# Nanobody design against UPF0102 protein SAMN04515663_101604

The target was the UPF0102 protein SAMN04515663_101604 from Gammaproteobacteria, or possibly one domain of it.

Target sequence: MAGPVKLPRSNKDSGSEAEKQAAHWLTEQGLIVVARNFRCRQGEIDLIMQDGDTLVFTEVRWRSNPSHGGALASVDHHKQRRLILAARHYLGRHPQYHDRPCRFDVLGMEPDNNNTVRYQWIQNAFYSE

Starting nanobody, numbered sequentially along the chain: QVQLVEYGGGSVQAGGYLRLSCVASGSLGNLVGMGWYRQAPGKERELVASISIGGGTAYADSVKGRFTISRDNAKNTVYLQMNSLKPEDTAVYYCAAFFFSGTIYTYWGQGTQVTVSS

The two are predicted to dock like this:
Amino acid sequence: MAGPVKLPRSNKDSGSEAEKQAAHWLTEQGLIVVARNFRCRQGEIDLIMQDGDTLVFTEVRWRSNPSHGGALASVDHHKQRRLILAARHYLGRHPQYHDRPCRFDVLGMEPDNNNTVRYQWIQNAFYSE
Amino acid sequence: QVQLVEYGGGSVQAGGYLRLSCVASGSLGNLVGMGWYRQAPGKERELVASISIGGGTAYADSVKGRFTISRDNAKNTVYLQMNSLKPEDTAVYYCAAFFFSGTIYTYWGQGTQVTVSS
């Protein structure tokens, strides 16, 4: 059995567990959880956070093997487009955010030597094309 | 390009009512919502009511229970029904339309005066 901290073993497990750990870690950085696992027909958003007045749409990426390009490299243009469409649908249901700034972040998570998690938080990771 | 035209402002006595409307025209594909803001002399512009294209609404605390925002999707028109008007509601009322393409951008109407006398 793994130690007291369970690392994800499958894509299904990694999504749920990674999101929980990501949300906790981001709250330690001062952000507030607004929503988890928002889904619509065009896409999904792992975490929606608030950083002061700014609404933050966050993609969580678990990396079993660290890549040269890091977490941002794993979010291609197709994924970025789906995130933007999902964010638009979220805003189209929540008028309280219409007059506030928003951004897209990527939070990379990868195992460390000590059975812990290393975080790579990339703020303002991409823009609409 | 988007244009917003407001209708329905004017003068009423306290306790009266008014109905504002705002007609949006132009390229509305990225529209996420519309709303009403107001600005009294010497004060900052503030939210009055907002409605998303999905039907969600938000209201300033000072108008809850008195004002109702609604939308006619077929005519791209948003309405603000203002009941039980108070002198404190006196302001220029602006229609806003909110769009999203990765960031939020906003179009504003020219504004319409609402004056509520004692």
């Amino acid at each position: 059995m793994a130690g007291p901290v369970k690392l994800p073993r499958s894509n299904k497990d990694s999504g749920s567990e990674a999101e929980k750990q990501a949300a906790h870690w981001l709250t330690e950085q001062g952000l507030i959880v607004v929503a988890r696992n928002f889904r619509c027909r065009q896409g999904e958003i792992d975490l929606i956070m608030q950083d002061g007045d700014t609404l933050v749409f966050t993609e969580v990426r678990w990396r079993s093997n660290p890549s040269h390009g890091g977490a941002l490299a794993s979010v291609d243009h197709h994924k970025q487009r789906r995130l933007i469409l999902a964010a638009r649908h979220y805003l189209g249901r929540h008028p309280q955010y219409h007059d506030r700034p928003c951004r897209f972040d990527v939070l990379g998570m990868e195992p460390d030597n000590n059975n812990t998690v290393r975080y790579q938080w990339i703020q303002n990771a991409f823009y609409s094309e | 390009q988007v244009q917003l035209v407001e209708y329905g402002g004017g003068s009423v006595q306290a306790g009266g009512y008014l109905r504002l409307s705002c007609v949006a025209s132009g390229s509305l594909g990225n529209l996420v919502g519309m709303g009403w803001y107001r600005q009294a002399p010497g004060k900052e512009r503030e939210l009055v009511a907002s409605i998303s294209i999905g039907g969600g609404t938000a209201y300033a605390d000072s108008v809850k229970g008195r004002f109702t925002i609604s939308r006619d999707n077929a005519k791209n028109t948003v309405y603000l029904q203002m009941n039980s008007l108070k002198p404190e509601d006196t302001a220029v009322y602006y229609c806003a339309a909110f769009f999203f393409s990765g960031t939020i951008y906003t179009y504003w109407g020219q504004g319409t005066q609402v004056t509520v006398s004692s």

All structures and binding outcomes here were predicted by computation, not measured.

Step 1. Modeling suggested that, upon G33->H in CDR1, the binder lost much of its affinity for the target. G33 had only grazed target H98, and the variant could not be placed reliably. Glycine has no side chain, so the imidazole ring may have lacked room. The starting design remained the baseline.

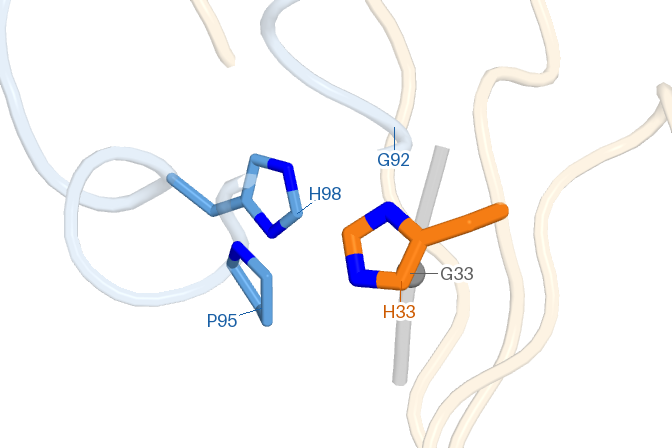
G33->H near target G92, P95 and H98, with the old side chain in gray, the new one in orange and target residues in blue. These views use one predicted model apiece and draw its polar contacts as dashes; the text goes by what most predictions agree on, which may be fewer bonds.

Step 2. Introducing I53->R and A58->S in CDR2 was predicted to lower binding sharply. I53 had lain at the edge of target G92, and A58 at the edge of target P95 and Q96. Both substitutions made nonpolar positions polar, but the variant had no dependable pose and neither could be blamed alone. Both were dropped.

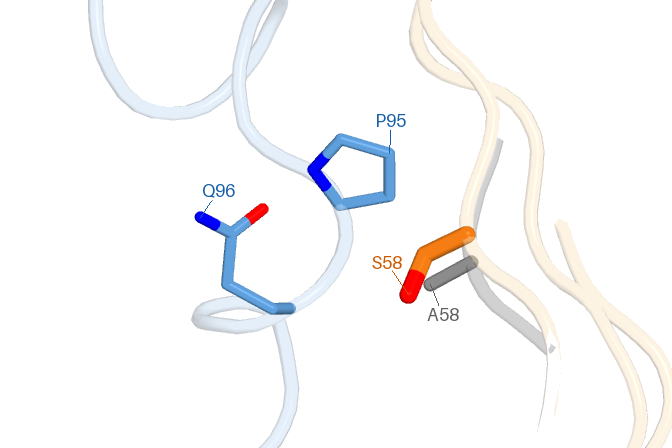
A58->S beside target P95 and Q96.

Step 3. The G33->R variant, modeled with the target, was seemingly a far weaker binder. A long, charged side chain replaced the glycine near target H98, and no convincing complex emerged. As with histidine, crowding was a plausible cause. The baseline kept G33.

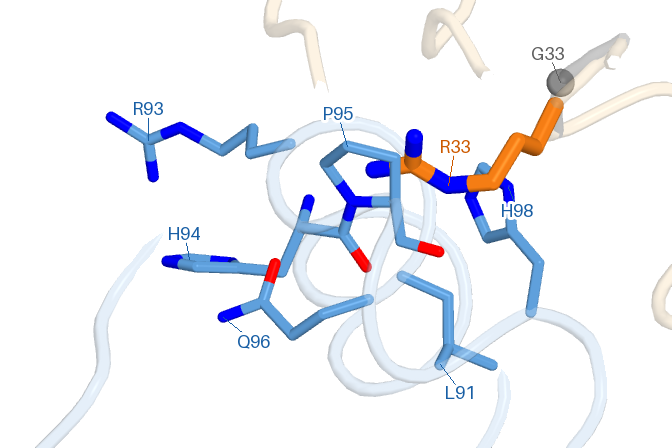
G33->R laid onto the baseline pose, with target L91, R93, H94, P95, Q96 and H98.

Step 4. Given L31->M in CDR1 and G102->R in CDR3, the model expected greatly diminished binding. L31 had brushed target R88, while binder G102 lay close to target I84, C102, F104 and S128. Arginine may have been hard to fit beside that largely hydrophobic patch, but the pose was uncertain and the methionine could also have contributed. Neither was kept.

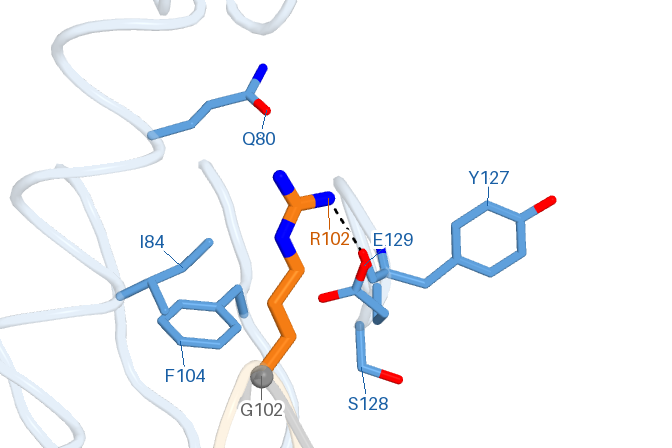
G102->R among target Q80, I84, F104, Y127, S128 and E129.

Step 5. Modeling suggested that, upon G54->H in CDR2, the binder lost a great deal of affinity. The backbone of G54 had formed a hydrogen bond with the backbone of target G92. The variant had no reliable placement, perhaps because a bulky ring obstructed so close an approach to the helix. The baseline stood.

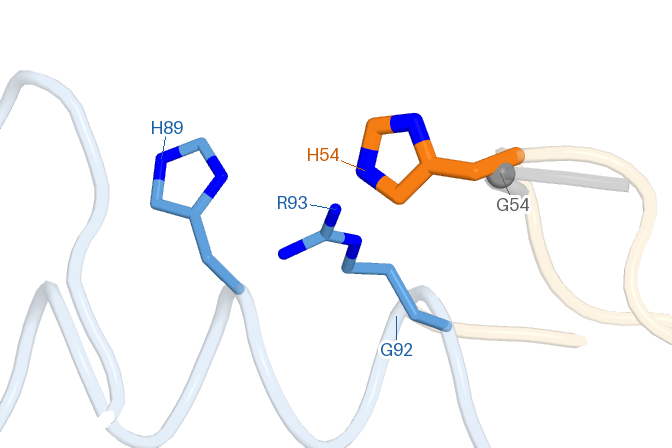
G54->H laid onto the baseline pose, with target H89, G92 and R93.

Step 6. Introducing V32->S in CDR1 and F98->K in CDR3 was predicted to weaken binding severely. V32 had rested against target R88 and L91, and binder F98 against target H98 and D99. The variant gave no trustworthy pose. Losing nonpolar packing at either site could explain this, and the chance of pairing lysine with target D99 apparently did not compensate. Both were discarded.

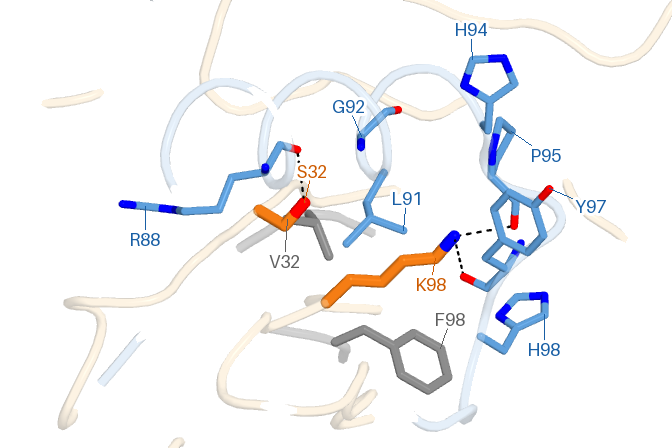
F98->K and V32->S with target R88, L91, G92, H94, P95, Y97 and H98.

Step 7. The G29->Y variant in CDR1 looked like a much weaker binder when modeled. G29 had made a backbone hydrogen bond to target R88, whereas the tyrosine variant could not be positioned with confidence. The large aromatic ring may have disturbed the loop, though the contacts did not establish a cause. G29 stayed.

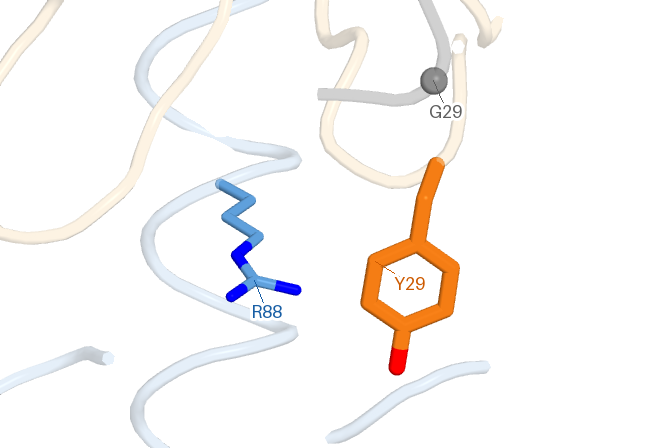
G29->Y beside target R88.

Step 8. Given N30->S in CDR1 and S52->A in CDR2, the model expected far poorer binding. N30 had made only marginal contact with target R88. S52 had hydrogen-bonded to the backbone of target G92 and nestled against G92, R93 and P95. Alanine lacks the hydroxyl for that bond, but with paired substitutions and no dependable pose, the loss could not be assigned to it. The baseline was unchanged.

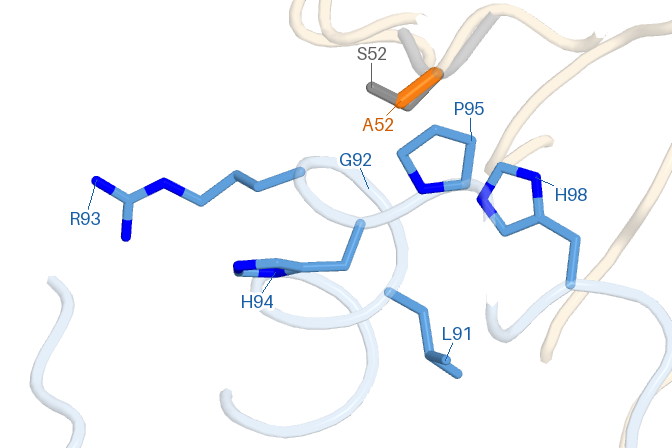
S52->A laid onto the baseline pose, with target L91, G92, R93, H94, P95 and H98.

Step 9. Modeling suggested that, upon G29->L and S52->D, the binder's affinity fell steeply. These positions had supplied hydrogen bonds to target R88 and G92, respectively, and the variant found no convincing pose. Aspartate may have been a poor neighbor for the target's backbone carbonyls, although the leucine's effect was not separated from it. Neither was carried forward.

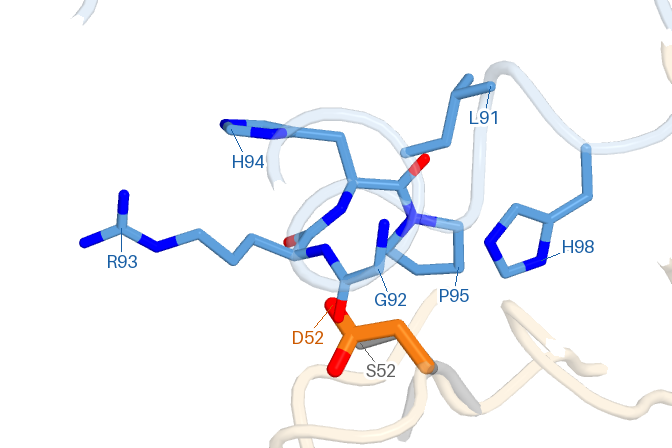
S52->D laid onto the baseline pose, with target L91, G92, R93, H94, P95 and H98.

Step 10. Introducing G33->V was predicted to lower binding greatly. Even this compact, nonpolar side chain near target H98 left the complex poorly defined. Together with histidine and arginine, it pointed to a need for glycine's small size or backbone flexibility. The baseline retained G33.

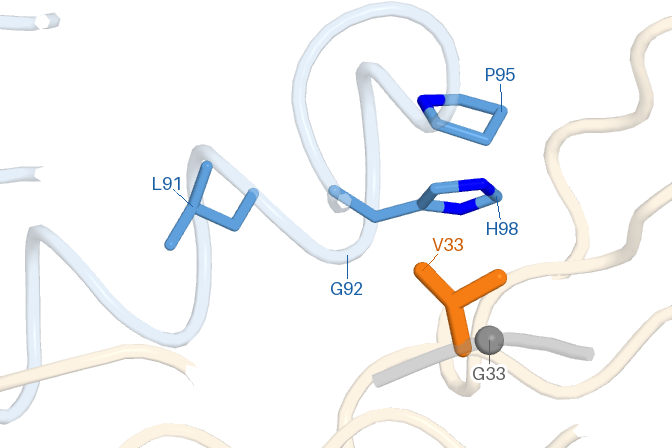
G33->V near target L91, G92, P95 and H98.

Step 11. The variant with G33->L and, in CDR2, S50->N was seemingly a far weaker binder in the model. G33 had skimmed target H98, and S50 had skimmed target P95 and H98. No reliable pose survived enlarging both. This fitted the earlier results at position 33, so it said little about asparagine at 50. Both were dropped.

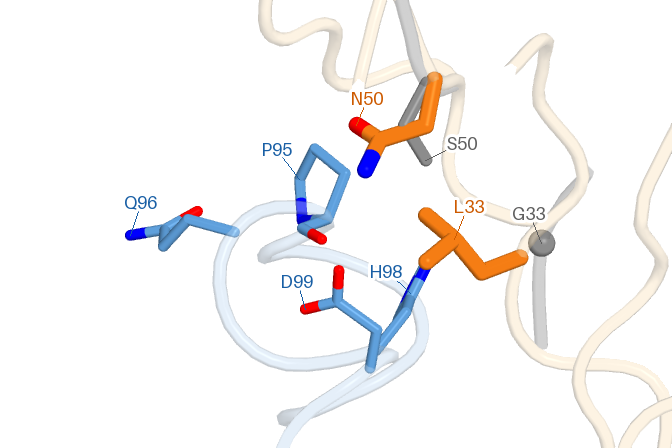
G33->L and S50->N laid onto the baseline pose, with target P95, Q96, H98 and D99.

Step 12. Given G54->A, the model expected improved binding. A54 preserved the backbone hydrogen bond with target G92 and added packing against target R93. Elsewhere, binder V32 gained contact with target H98. A methyl group apparently fitted where histidine had not, adding surface without blocking the backbone's approach. This variant became the baseline.

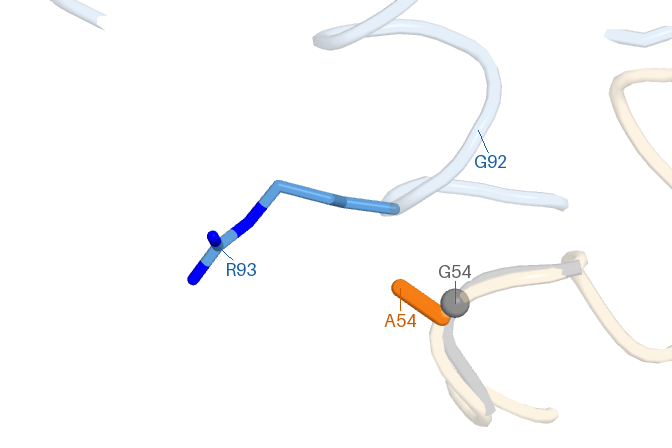
G54->A beside target G92 and R93.

Step 13. Modeling suggested that, upon G29->E, the binder retained about the same affinity. In the new baseline, G29 only brushed target R88, and E29 did no more. Despite the opposite charges, no salt bridge appeared, which may explain the lack of gain. The baseline kept G29.

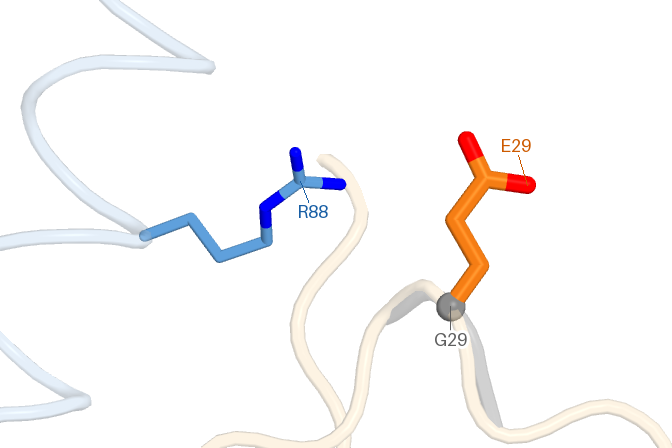
G29->E beside target R88.

Step 14. Introducing A58->L was predicted to raise binding. A58 had scarcely reached target P95, whereas L58 lay against both P95 and Q96. The longer hydrophobic side chain probably closed a gap, covering the proline ring and part of the glutamine. L58 joined A54 in the baseline.

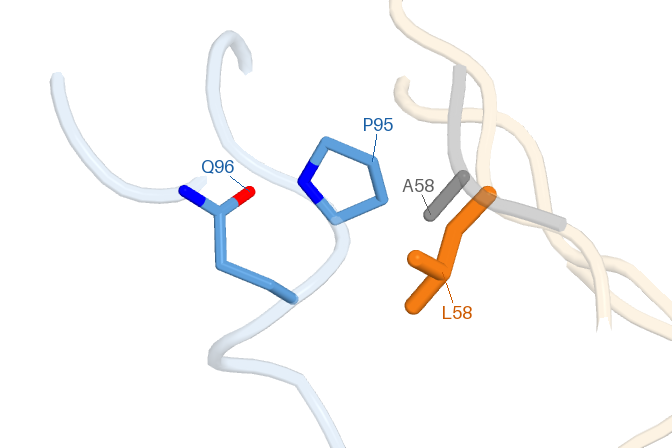
A58->L beside target P95 and Q96.

Step 15. The variant with S52->A and G56->N, both in CDR2, was seemingly a stronger binder when modeled. A52 gave up the hydrogen bond to target G92 but stayed against G92, R93 and P95. G56 had only grazed target P95, while N56 hydrogen-bonded to the backbone of target R93 and leaned on R93 and P95. The new amide contacts may have outweighed the lost bond, though neither substitution was tested alone. Unlike step 8, this design tolerated A52, so the serine hydroxyl was not indispensable. Both entered the baseline.

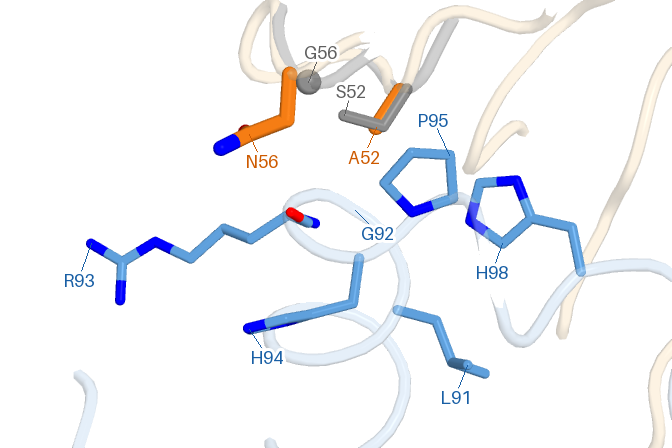
S52->A and G56->N with target L91, G92, R93, H94, P95 and H98.

Step 16. Given A54->S and N56->E, the model expected greatly diminished binding. A54 and N56 had both packed against target R93, and had hydrogen-bonded to the target backbone at G92 and R93, respectively. The variant had no dependable pose. Serine made the methyl contact polar, and glutamate's carboxylate could not donate a hydrogen bond as the amide could. Either might have been responsible, and neither was kept.

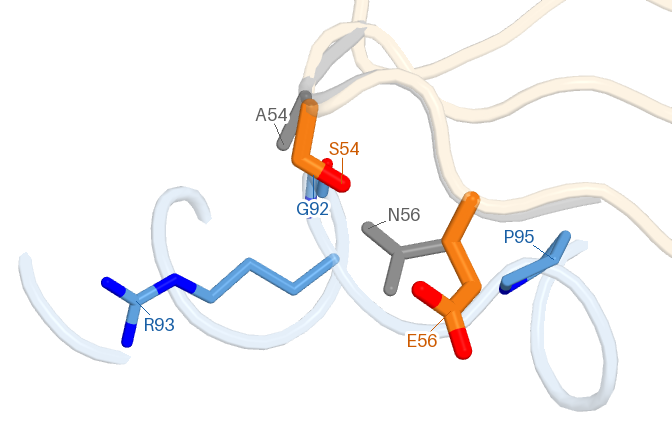
N56->E and A54->S laid onto the baseline pose, with target G92, R93 and P95.

The best design was the baseline from step 15, carrying S52->A, G54->A, G56->N and A58->L, all in CDR2. It was predicted to bind far better than the starting nanobody, with a confidently modeled interface.

Final sequence: QVQLVEYGGGSVQAGGYLRLSCVASGSLGNLVGMGWYRQAPGKERELVASIAIAGNTLYADSVKGRFTISRDNAKNTVYLQMNSLKPEDTAVYYCAAFFFSGTIYTYWGQGTQVTVSS

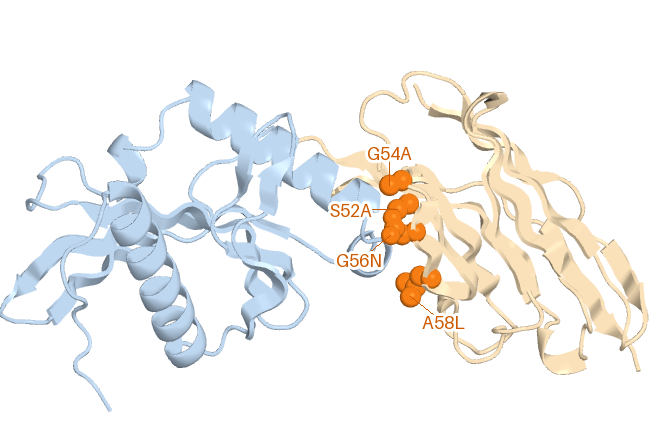
The final complex, with the target in pale blue, the binder in pale orange and the side chains that differ from the start as orange spheres.

The predictions favored a binder that covered the target's largely helical stretch from I84 to H98 with nonpolar side chains. Binder F100 sat against target I84, A87, R88, L91, C102 and F104. Binder V32 covered target R88, L91 and H98, binder I104 met target L91, H98 and C102, and binder F98 lay against target H98 and D99. Hydrogen bonds ran from binder N30 to target R88, from framework Y37 to target D99, and from the backbones of binder S101 and G102 to target S128. Most of these binder residues were not varied alone, so their roles were inferred from the modeled contacts.

The predicted gains came from fitting CDR2 more closely to target G92, R93, P95 and Q96. The favored binder residues were a small one at 52, alanine at 54, a neutral amide at 56 (tested only together with A52) and leucine at 58, with I53 retained against target G92. The predictions argued against replacing binder G33 and against bulky rings at 29 or 54. They also gave no support to adding charge simply because an opposite charge lay nearby on the target, since no variant with a new charged residue was predicted to bind better.